Biochemist: The target is an HTH cro/C1-type domain-containing protein.

Target sequence: MKNNMVEFRRKFDYSQEKLAELLGVSRQTVISIEKGKYNPSLPLAMIIAELFQINVENLFILEEEDYKK

Starting binder: SEAEAEAFVSAAVEALSDVIDEKVKAANGDPKVYIPVFKLIDAALDRILEEKGDDIVLRVSRRLERENADFFRRAGRYYRREARRERGEPDDDQ

Folding the sequences together gives this model.
């Protein structure tokens, strides 16, 4: 799953630390999401999208691998 | 080994959870406690990343957040409210 976390975080002028505070997660969780090492749960993904005032499908983008089981 | 990795993850989560509990109890409801405790957690995770790598630090941070969900949820709510006040926005987050 691809994400636009860095782009939108920078649009709001948030450091990774500040974004983590606003989300109630560790800075390492934010870093791991941005690096693609961790896909957030659906609730967390929806909270992030709400914070950035965008639809969740514009923040997290499905790839071909995501359709495979 | 995986057994050694799991033992480290469990010990780190327990130690950080104890610190969270002690600091929150000592603060007696003062939300300003979130700032120094978040900084302490992030500093500890930075050291774990340096010493143990990406996989271990992700396991520690994810488990810590699950096991201390109330702390992290309350901290996030506090920071969002403070961010709105700093911008002069209405307080919609109850």
């Amino acid at each position: 799953m691809k994400n636009n976390m860095v782009e939108f975080r920078r649009k709001f002028d948030y450091s990774q630390e500040k974004l983590a505070e606003l989300l109630g997660v560790s800075r390492q969780t934010v870093i791991s999401i941005e690096k693609g090492k961790y896909n957030p749960s659906l609730p967390l993904a929806m909270i992030i999208a709400e914070l950035f005032q965008i639809n969740v499908e514009n923040l997290f983008i499905l790839e071909e691998e995501d359709y495979k089981k | 080994s995986e057994a050694e990795a799991e033992a480290f993850v469990s010990a780190a989560v327990e130690a950080l959870s104890d610190v969270i509990d002690e600091k929150v109890k000592a603060a007696n409801g003062d939300p300003k406690v979130y700032i120094p405790v978040f900084k302490l957690i992030d500093a500890a995770l930075d050291r774990i990343l340096e010493e143990k790598g990406d996989d271990i630090v992700l396991r520690v941070s994810r488990r810590l957040e699950r096991e201390n969900a109330d702390f992290f949820r309350r901290a996030g709510r506090y920071y969002r409210r403070e961010a709105r006040r700093e911008r002069g926005e209405p307080d919609d987050d109850q």

Structural biologist: None of these binders has been made or tested; structures and binding effects alike are predictions.

Biochemist: How does the first step, p.Val57Gln in the binder, change binding?

Structural biologist: It sharply erodes predicted binding. Val57, on the binder's third helix, rests against target Gln28, whereas the variant has no reliable docked arrangement. A longer, polar side chain may fit poorly there.

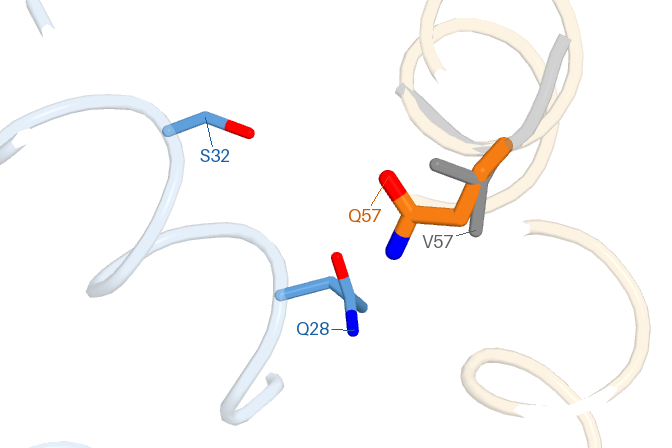
The p.Val57Gln swap on the earlier design's pose, with the old side chain gray, the new one orange, and target Gln28 and Ser32 blue. The close-ups each come from a single predicted structure, whose polar contacts are dashed; the text counts only contacts that most of the models share.

Biochemist: How would you categorise p.Asp46Glu with p.Glu65Gln: affinity-enhancing, reducing or neutral?

Structural biologist: Strongly affinity-reducing, by prediction. Binder Asp46 forms a salt bridge with target Arg27 and a hydrogen bond with Gln28. Binder Glu65 lies against target Val25 and hydrogen-bonds to Ser26 and Thr29. With one acid lengthened and the other neutralised, the binder cannot be placed confidently. Either swap could be responsible.

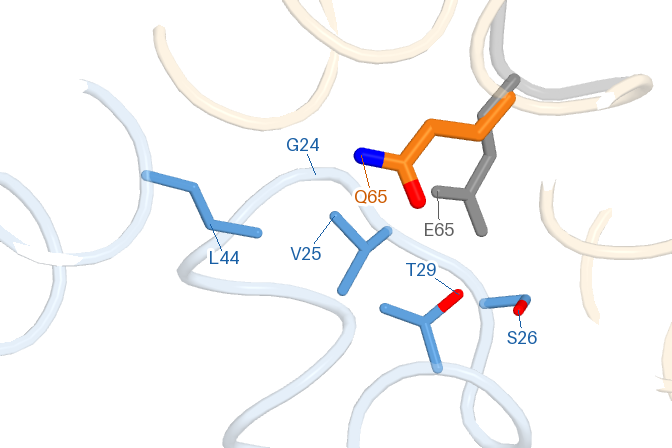
The p.Glu65Gln swap on the earlier pose, near target Val25, Ser26 and Thr29.

Biochemist: True or false: p.Asp46Arg binds less tightly than the best design so far.

Structural biologist: True, far less tightly in the prediction. No dependable pose emerges. The swap puts a positive charge on helix 2 facing target Arg27, so repulsion plausibly replaces the salt bridge.

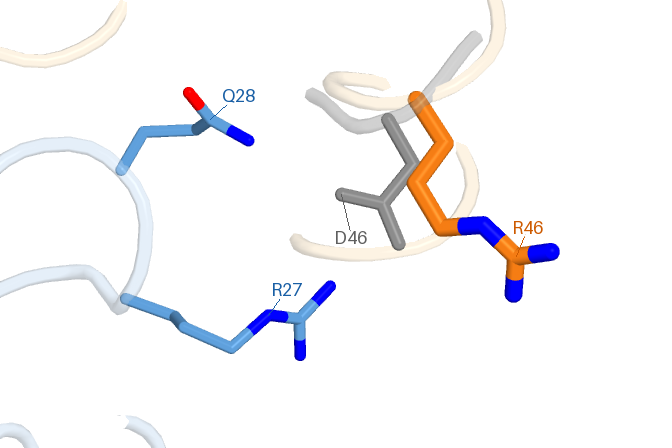
The p.Asp46Arg swap on the earlier pose, beside target Arg27 and Gln28.

Biochemist: Does p.Phe38Asn push affinity up or down?

Structural biologist: Up, as modelled, and this swap is carried forward. Phe38, on binder helix 2, sits against target Glu21, Gly24 and Val25, while Asn38 makes no lasting contact. Binder Asp46 also loses its hydrogen bond to target Gln28, and binder Tyr79 its contact with target Leu22. These losses don't explain the gain.

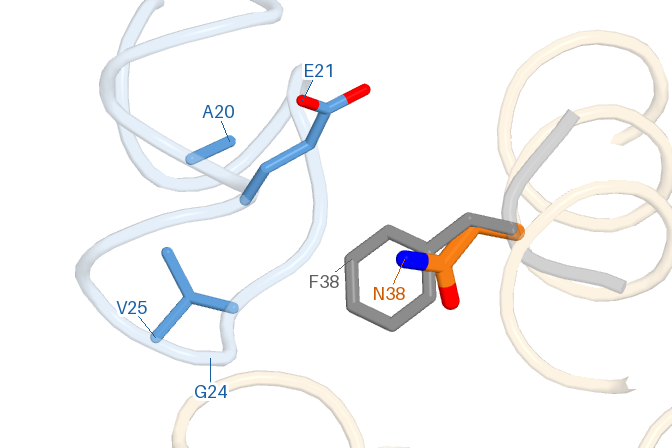
The p.Phe38Asn swap with target Glu21, Gly24 and Val25.

Biochemist: Which binds more tightly, p.Val57Ala or the best design so far?

Structural biologist: Neither; their predicted binding looks equivalent, so valine stays. Alanine still reaches target Gln28. Given the glutamine result, this position seems to tolerate a smaller nonpolar group better than a larger polar one.

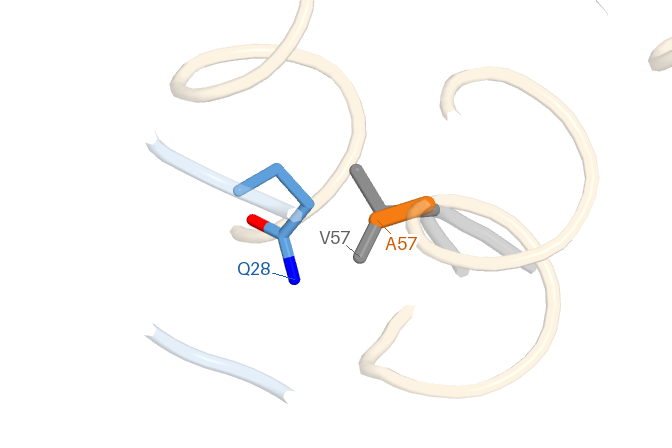
The p.Val57Ala swap beside target Gln28.

Biochemist: Briefly, what does p.Arg80Leu do to binding?

Structural biologist: It is predicted to erode it severely. Arg80, on binder helix 4, leans on target Leu22 and hydrogen-bonds to its backbone. Leucine's side chain cannot donate that bond, which may be why the variant finds no convincing pose.

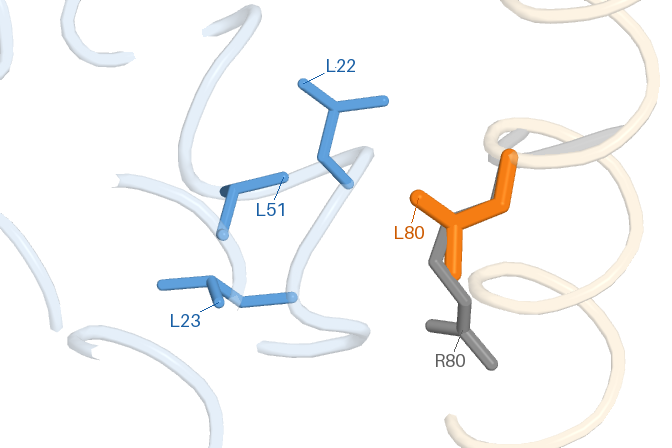
The p.Arg80Leu swap with target Leu22, Leu23 and Leu51.

Biochemist: Which category fits p.Lys39Ala together with p.Gly76Leu?

Structural biologist: Affinity-reducing, by a large computed margin. Binder Lys39 pairs with target Glu17, and binder Gly76 just grazes target Glu21, Leu22 and Gly24. The variant's placement is uncertain. Alanine removes the charge and leucine may crowd the target, but this step cannot separate the two.

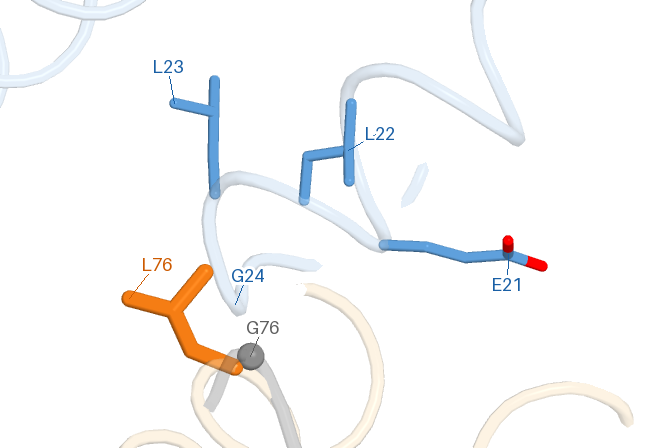
The p.Gly76Leu swap on the earlier pose, near target Glu21, Leu22 and Gly24.

Biochemist: True or false: p.Arg80Lys holds the target less tightly than the best design so far.

Structural biologist: True, its expected binding is weaker. Lysine keeps the positive charge and the contact with target Leu22, but loses the backbone hydrogen bond. Together with the leucine result, that suggests the reach and geometry of arginine's guanidinium group matter beyond charge alone.

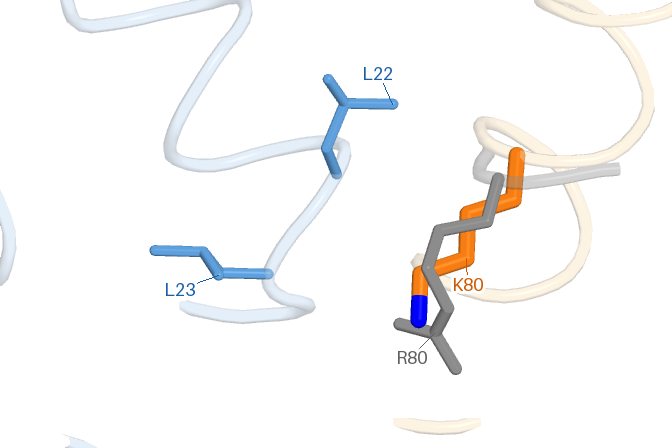
The p.Arg80Lys swap beside target Leu22 and Leu23.

Biochemist: Which way do you think p.Arg62Met plus p.Phe72Tyr moves affinity?

Structural biologist: Down, according to the prediction. Binder Met62 touches target Tyr38 as arginine does, and binder Tyr72 covers target Gly24 and Val25 as phenylalanine does. Binder Asp54 even gains a salt bridge to target Lys37. The contacts don't account for the decline, and neither swap can be singled out.

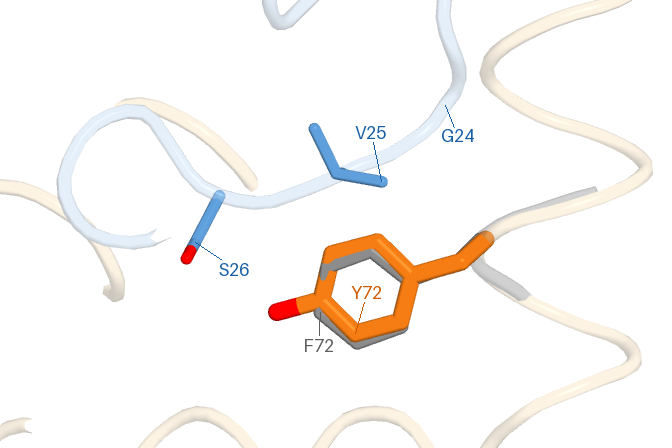
The p.Phe72Tyr swap with target Gly24, Val25 and Ser26.

Biochemist: Compare p.Asp46Pro plus p.Arg62Pro with the best design so far. Which binds more tightly?

Structural biologist: The best design so far, by a wide predicted margin. There, binder Asp46 pairs with target Arg27 and binder Arg62 meets target Tyr38; the variant has no trustworthy pose. Proline lacks the backbone amide hydrogen that a helix uses, so these swaps may distort helices 2 and 3 as well as removing those side chains.

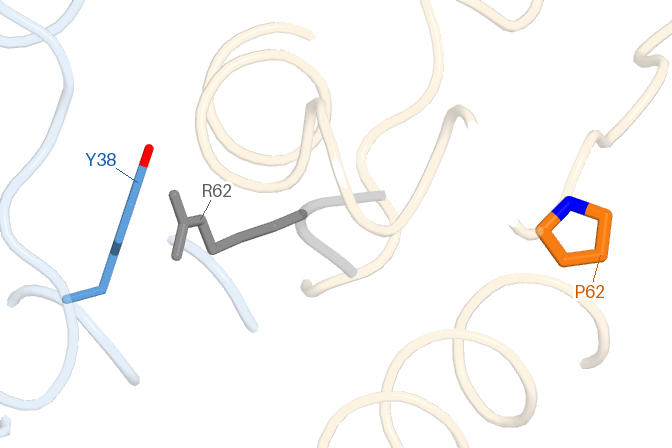
The p.Arg62Pro swap on the earlier pose, beside target Tyr38.

Biochemist: How does p.Asp42Asn change binding?

Structural biologist: It boosts predicted binding, and joins Asn38 in the best design so far. Asp42, on binder helix 2, lies against target Arg27, hydrogen-bonds to its backbone and forms a salt bridge with it. Asparagine keeps the first two interactions. The charge appears dispensable, though these contacts don't show why removing it helps.

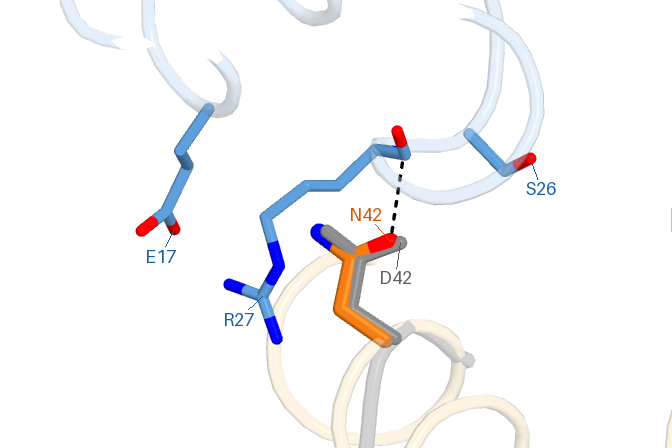
The p.Asp42Asn swap with target Glu17, Ser26 and Arg27.

Biochemist: Is p.Asn42Asp combined with p.Glu86Arg affinity-enhancing, reducing or neutral?

Structural biologist: Heavily affinity-reducing, as computed. The variant has no well-defined pose. One swap undoes the previous step beside target Arg27. The other reverses the charge of binder Glu86, which brushes target Lys18, and could introduce repulsion. This step alone cannot divide the blame.

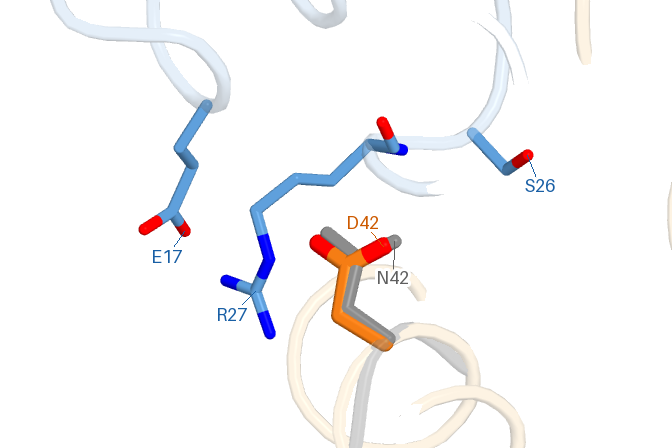
The p.Asn42Asp swap on the earlier pose, near target Glu17, Ser26 and Arg27.

Biochemist: True or false: p.Leu45Tyr binds less tightly than the best design so far.

Structural biologist: True, and the predicted drop is large. Leu45, on binder helix 2, rests on target Gln28; tyrosine touches Ser26 as well. Meanwhile binder Glu65 shifts its packing from target Val25 to Ser26, and binder Ser61 loses contact with target Gln28. The bulky ring may be disturbing its neighbours' fit.

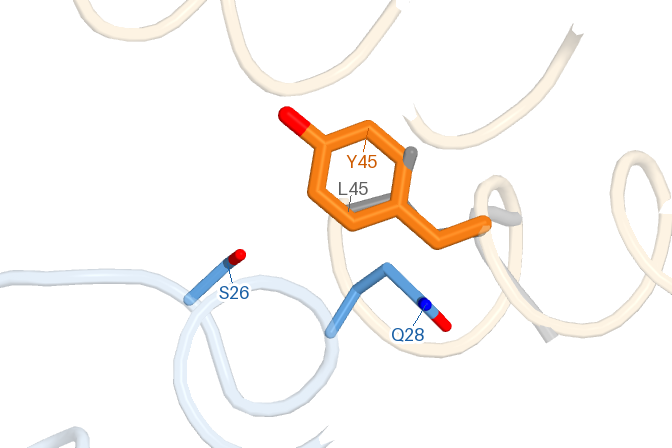
The p.Leu45Tyr swap beside target Ser26 and Gln28.

Biochemist: I'd welcome your view on p.Arg62Leu with p.Tyr79Phe. Does affinity go up or down?

Structural biologist: Up, in the prediction, and both swaps are kept. Binder Leu62 stays against target Tyr38 without arginine's hydrogen bond, and binder Phe79 retains tyrosine's contact with target Glu21. Binder Ser61 no longer meets target Gln28. Nonpolar packing seems sufficient at both swapped sites, but neither swap can claim the gain alone.

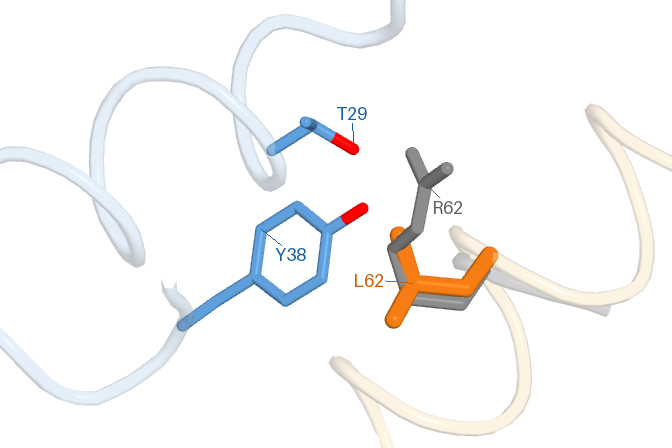
The p.Arg62Leu swap with target Thr29 and Tyr38.

Biochemist: Which is the tighter binder, p.Asn42Asp by itself or the best design so far?

Structural biologist: Neither; they are predicted to be about equal, so Asn42 stays. Aspartate keeps the packing and backbone bond with target Arg27 and regains the salt bridge, but sits near the like charge of target Glu17. Those effects may cancel here. This also casts suspicion on p.Glu86Arg in the earlier pair, although the surrounding sequence differs.

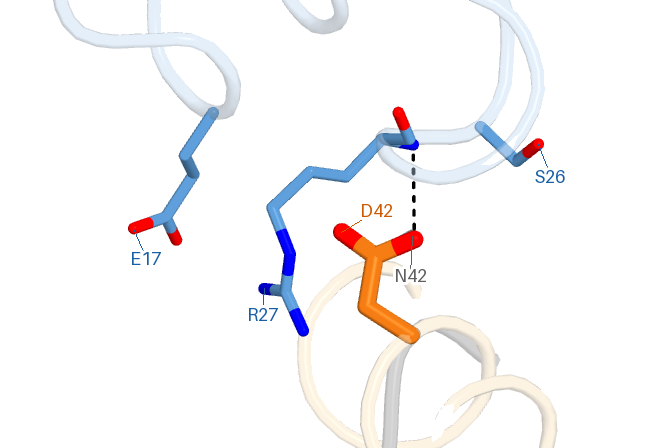
The p.Asn42Asp swap with target Glu17, Ser26 and Arg27.

Biochemist: What effect does p.Glu65Asn have on binding?

Structural biologist: It erodes modelled binding. Glu65, on binder helix 3, touches target Val25 and hydrogen-bonds to Thr29 and to both the backbone and side chain of Ser26. Asparagine manages only a bond to the backbone of target Gly24. It probably lacks the reach, and perhaps the charge, for that cluster of donors.

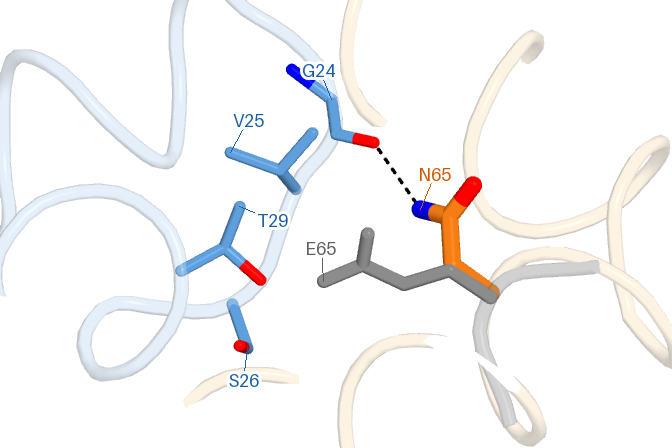
The p.Glu65Asn swap with target Gly24, Val25, Ser26 and Thr29.

Biochemist: How would you classify p.Leu49Met?

Structural biologist: Affinity-neutral, by prediction, so leucine stays. Leu49, on binder helix 2, only skims target Gln28. Methionine skims Lys35 too, but such glancing contacts seem to contribute little.

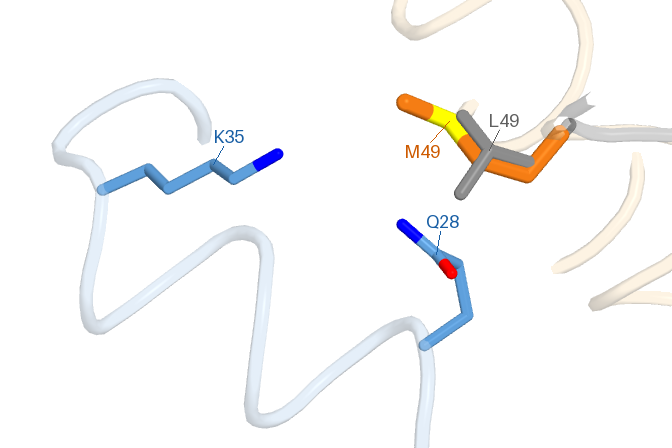
The p.Leu49Met swap near target Gln28 and Lys35.

Biochemist: Which design ranks highest overall?

Structural biologist: The one carrying p.Phe38Asn, p.Asp42Asn, p.Arg62Leu and p.Tyr79Phe. Its predicted binding is far better than the starting binder's, and its interface is modelled with confidence.

Its sequence: SEAEAEAFVSAAVEALSDVIDEKVKAANGDPKVYIPVNKLINAALDRILEEKGDDIVLRVSLRLERENADFFRRAGRYFRREARRERGEPDDDQ

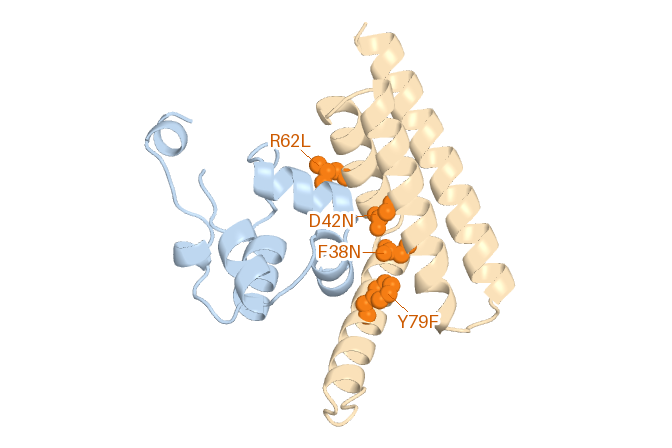
The whole final complex, with the target pale blue, the binder pale orange and the side chains that differ from the start as orange spheres.

Biochemist: So what does this target want from a binder?

Structural biologist: The predictions favour a few well-placed polar groups on the binder. These are glutamate at 65 for target Ser26 and Thr29, aspartate at 46 for target Arg27, and arginine at 80 for the backbone of target Leu22. At 42, asparagine bonds to the backbone of target Arg27 and does at least as well as aspartate. Binder Asp54 pairs with target Lys35 and Lys37, though no swap tests its importance.

Around these, they favour nonpolar binder side chains: valine or alanine at 57 against target Gln28, leucines at 58 and 62 against target Tyr38, phenylalanine at 72 over target Gly24 and Val25, and another at 79 against target Glu21. Position 58 is never varied, and the evidence for 62, 72 and 79 comes from paired swaps. At 38, asparagine is preferred to phenylalanine despite making less contact.

They disfavour glutamine at binder position 57, tyrosine at 45, arginine at 46, asparagine at 65, and leucine or lysine at 80. Paired swaps also suggest avoiding prolines in the contacting helices, arginine at 86, and bulk at 76 combined with the loss of binder Lys39.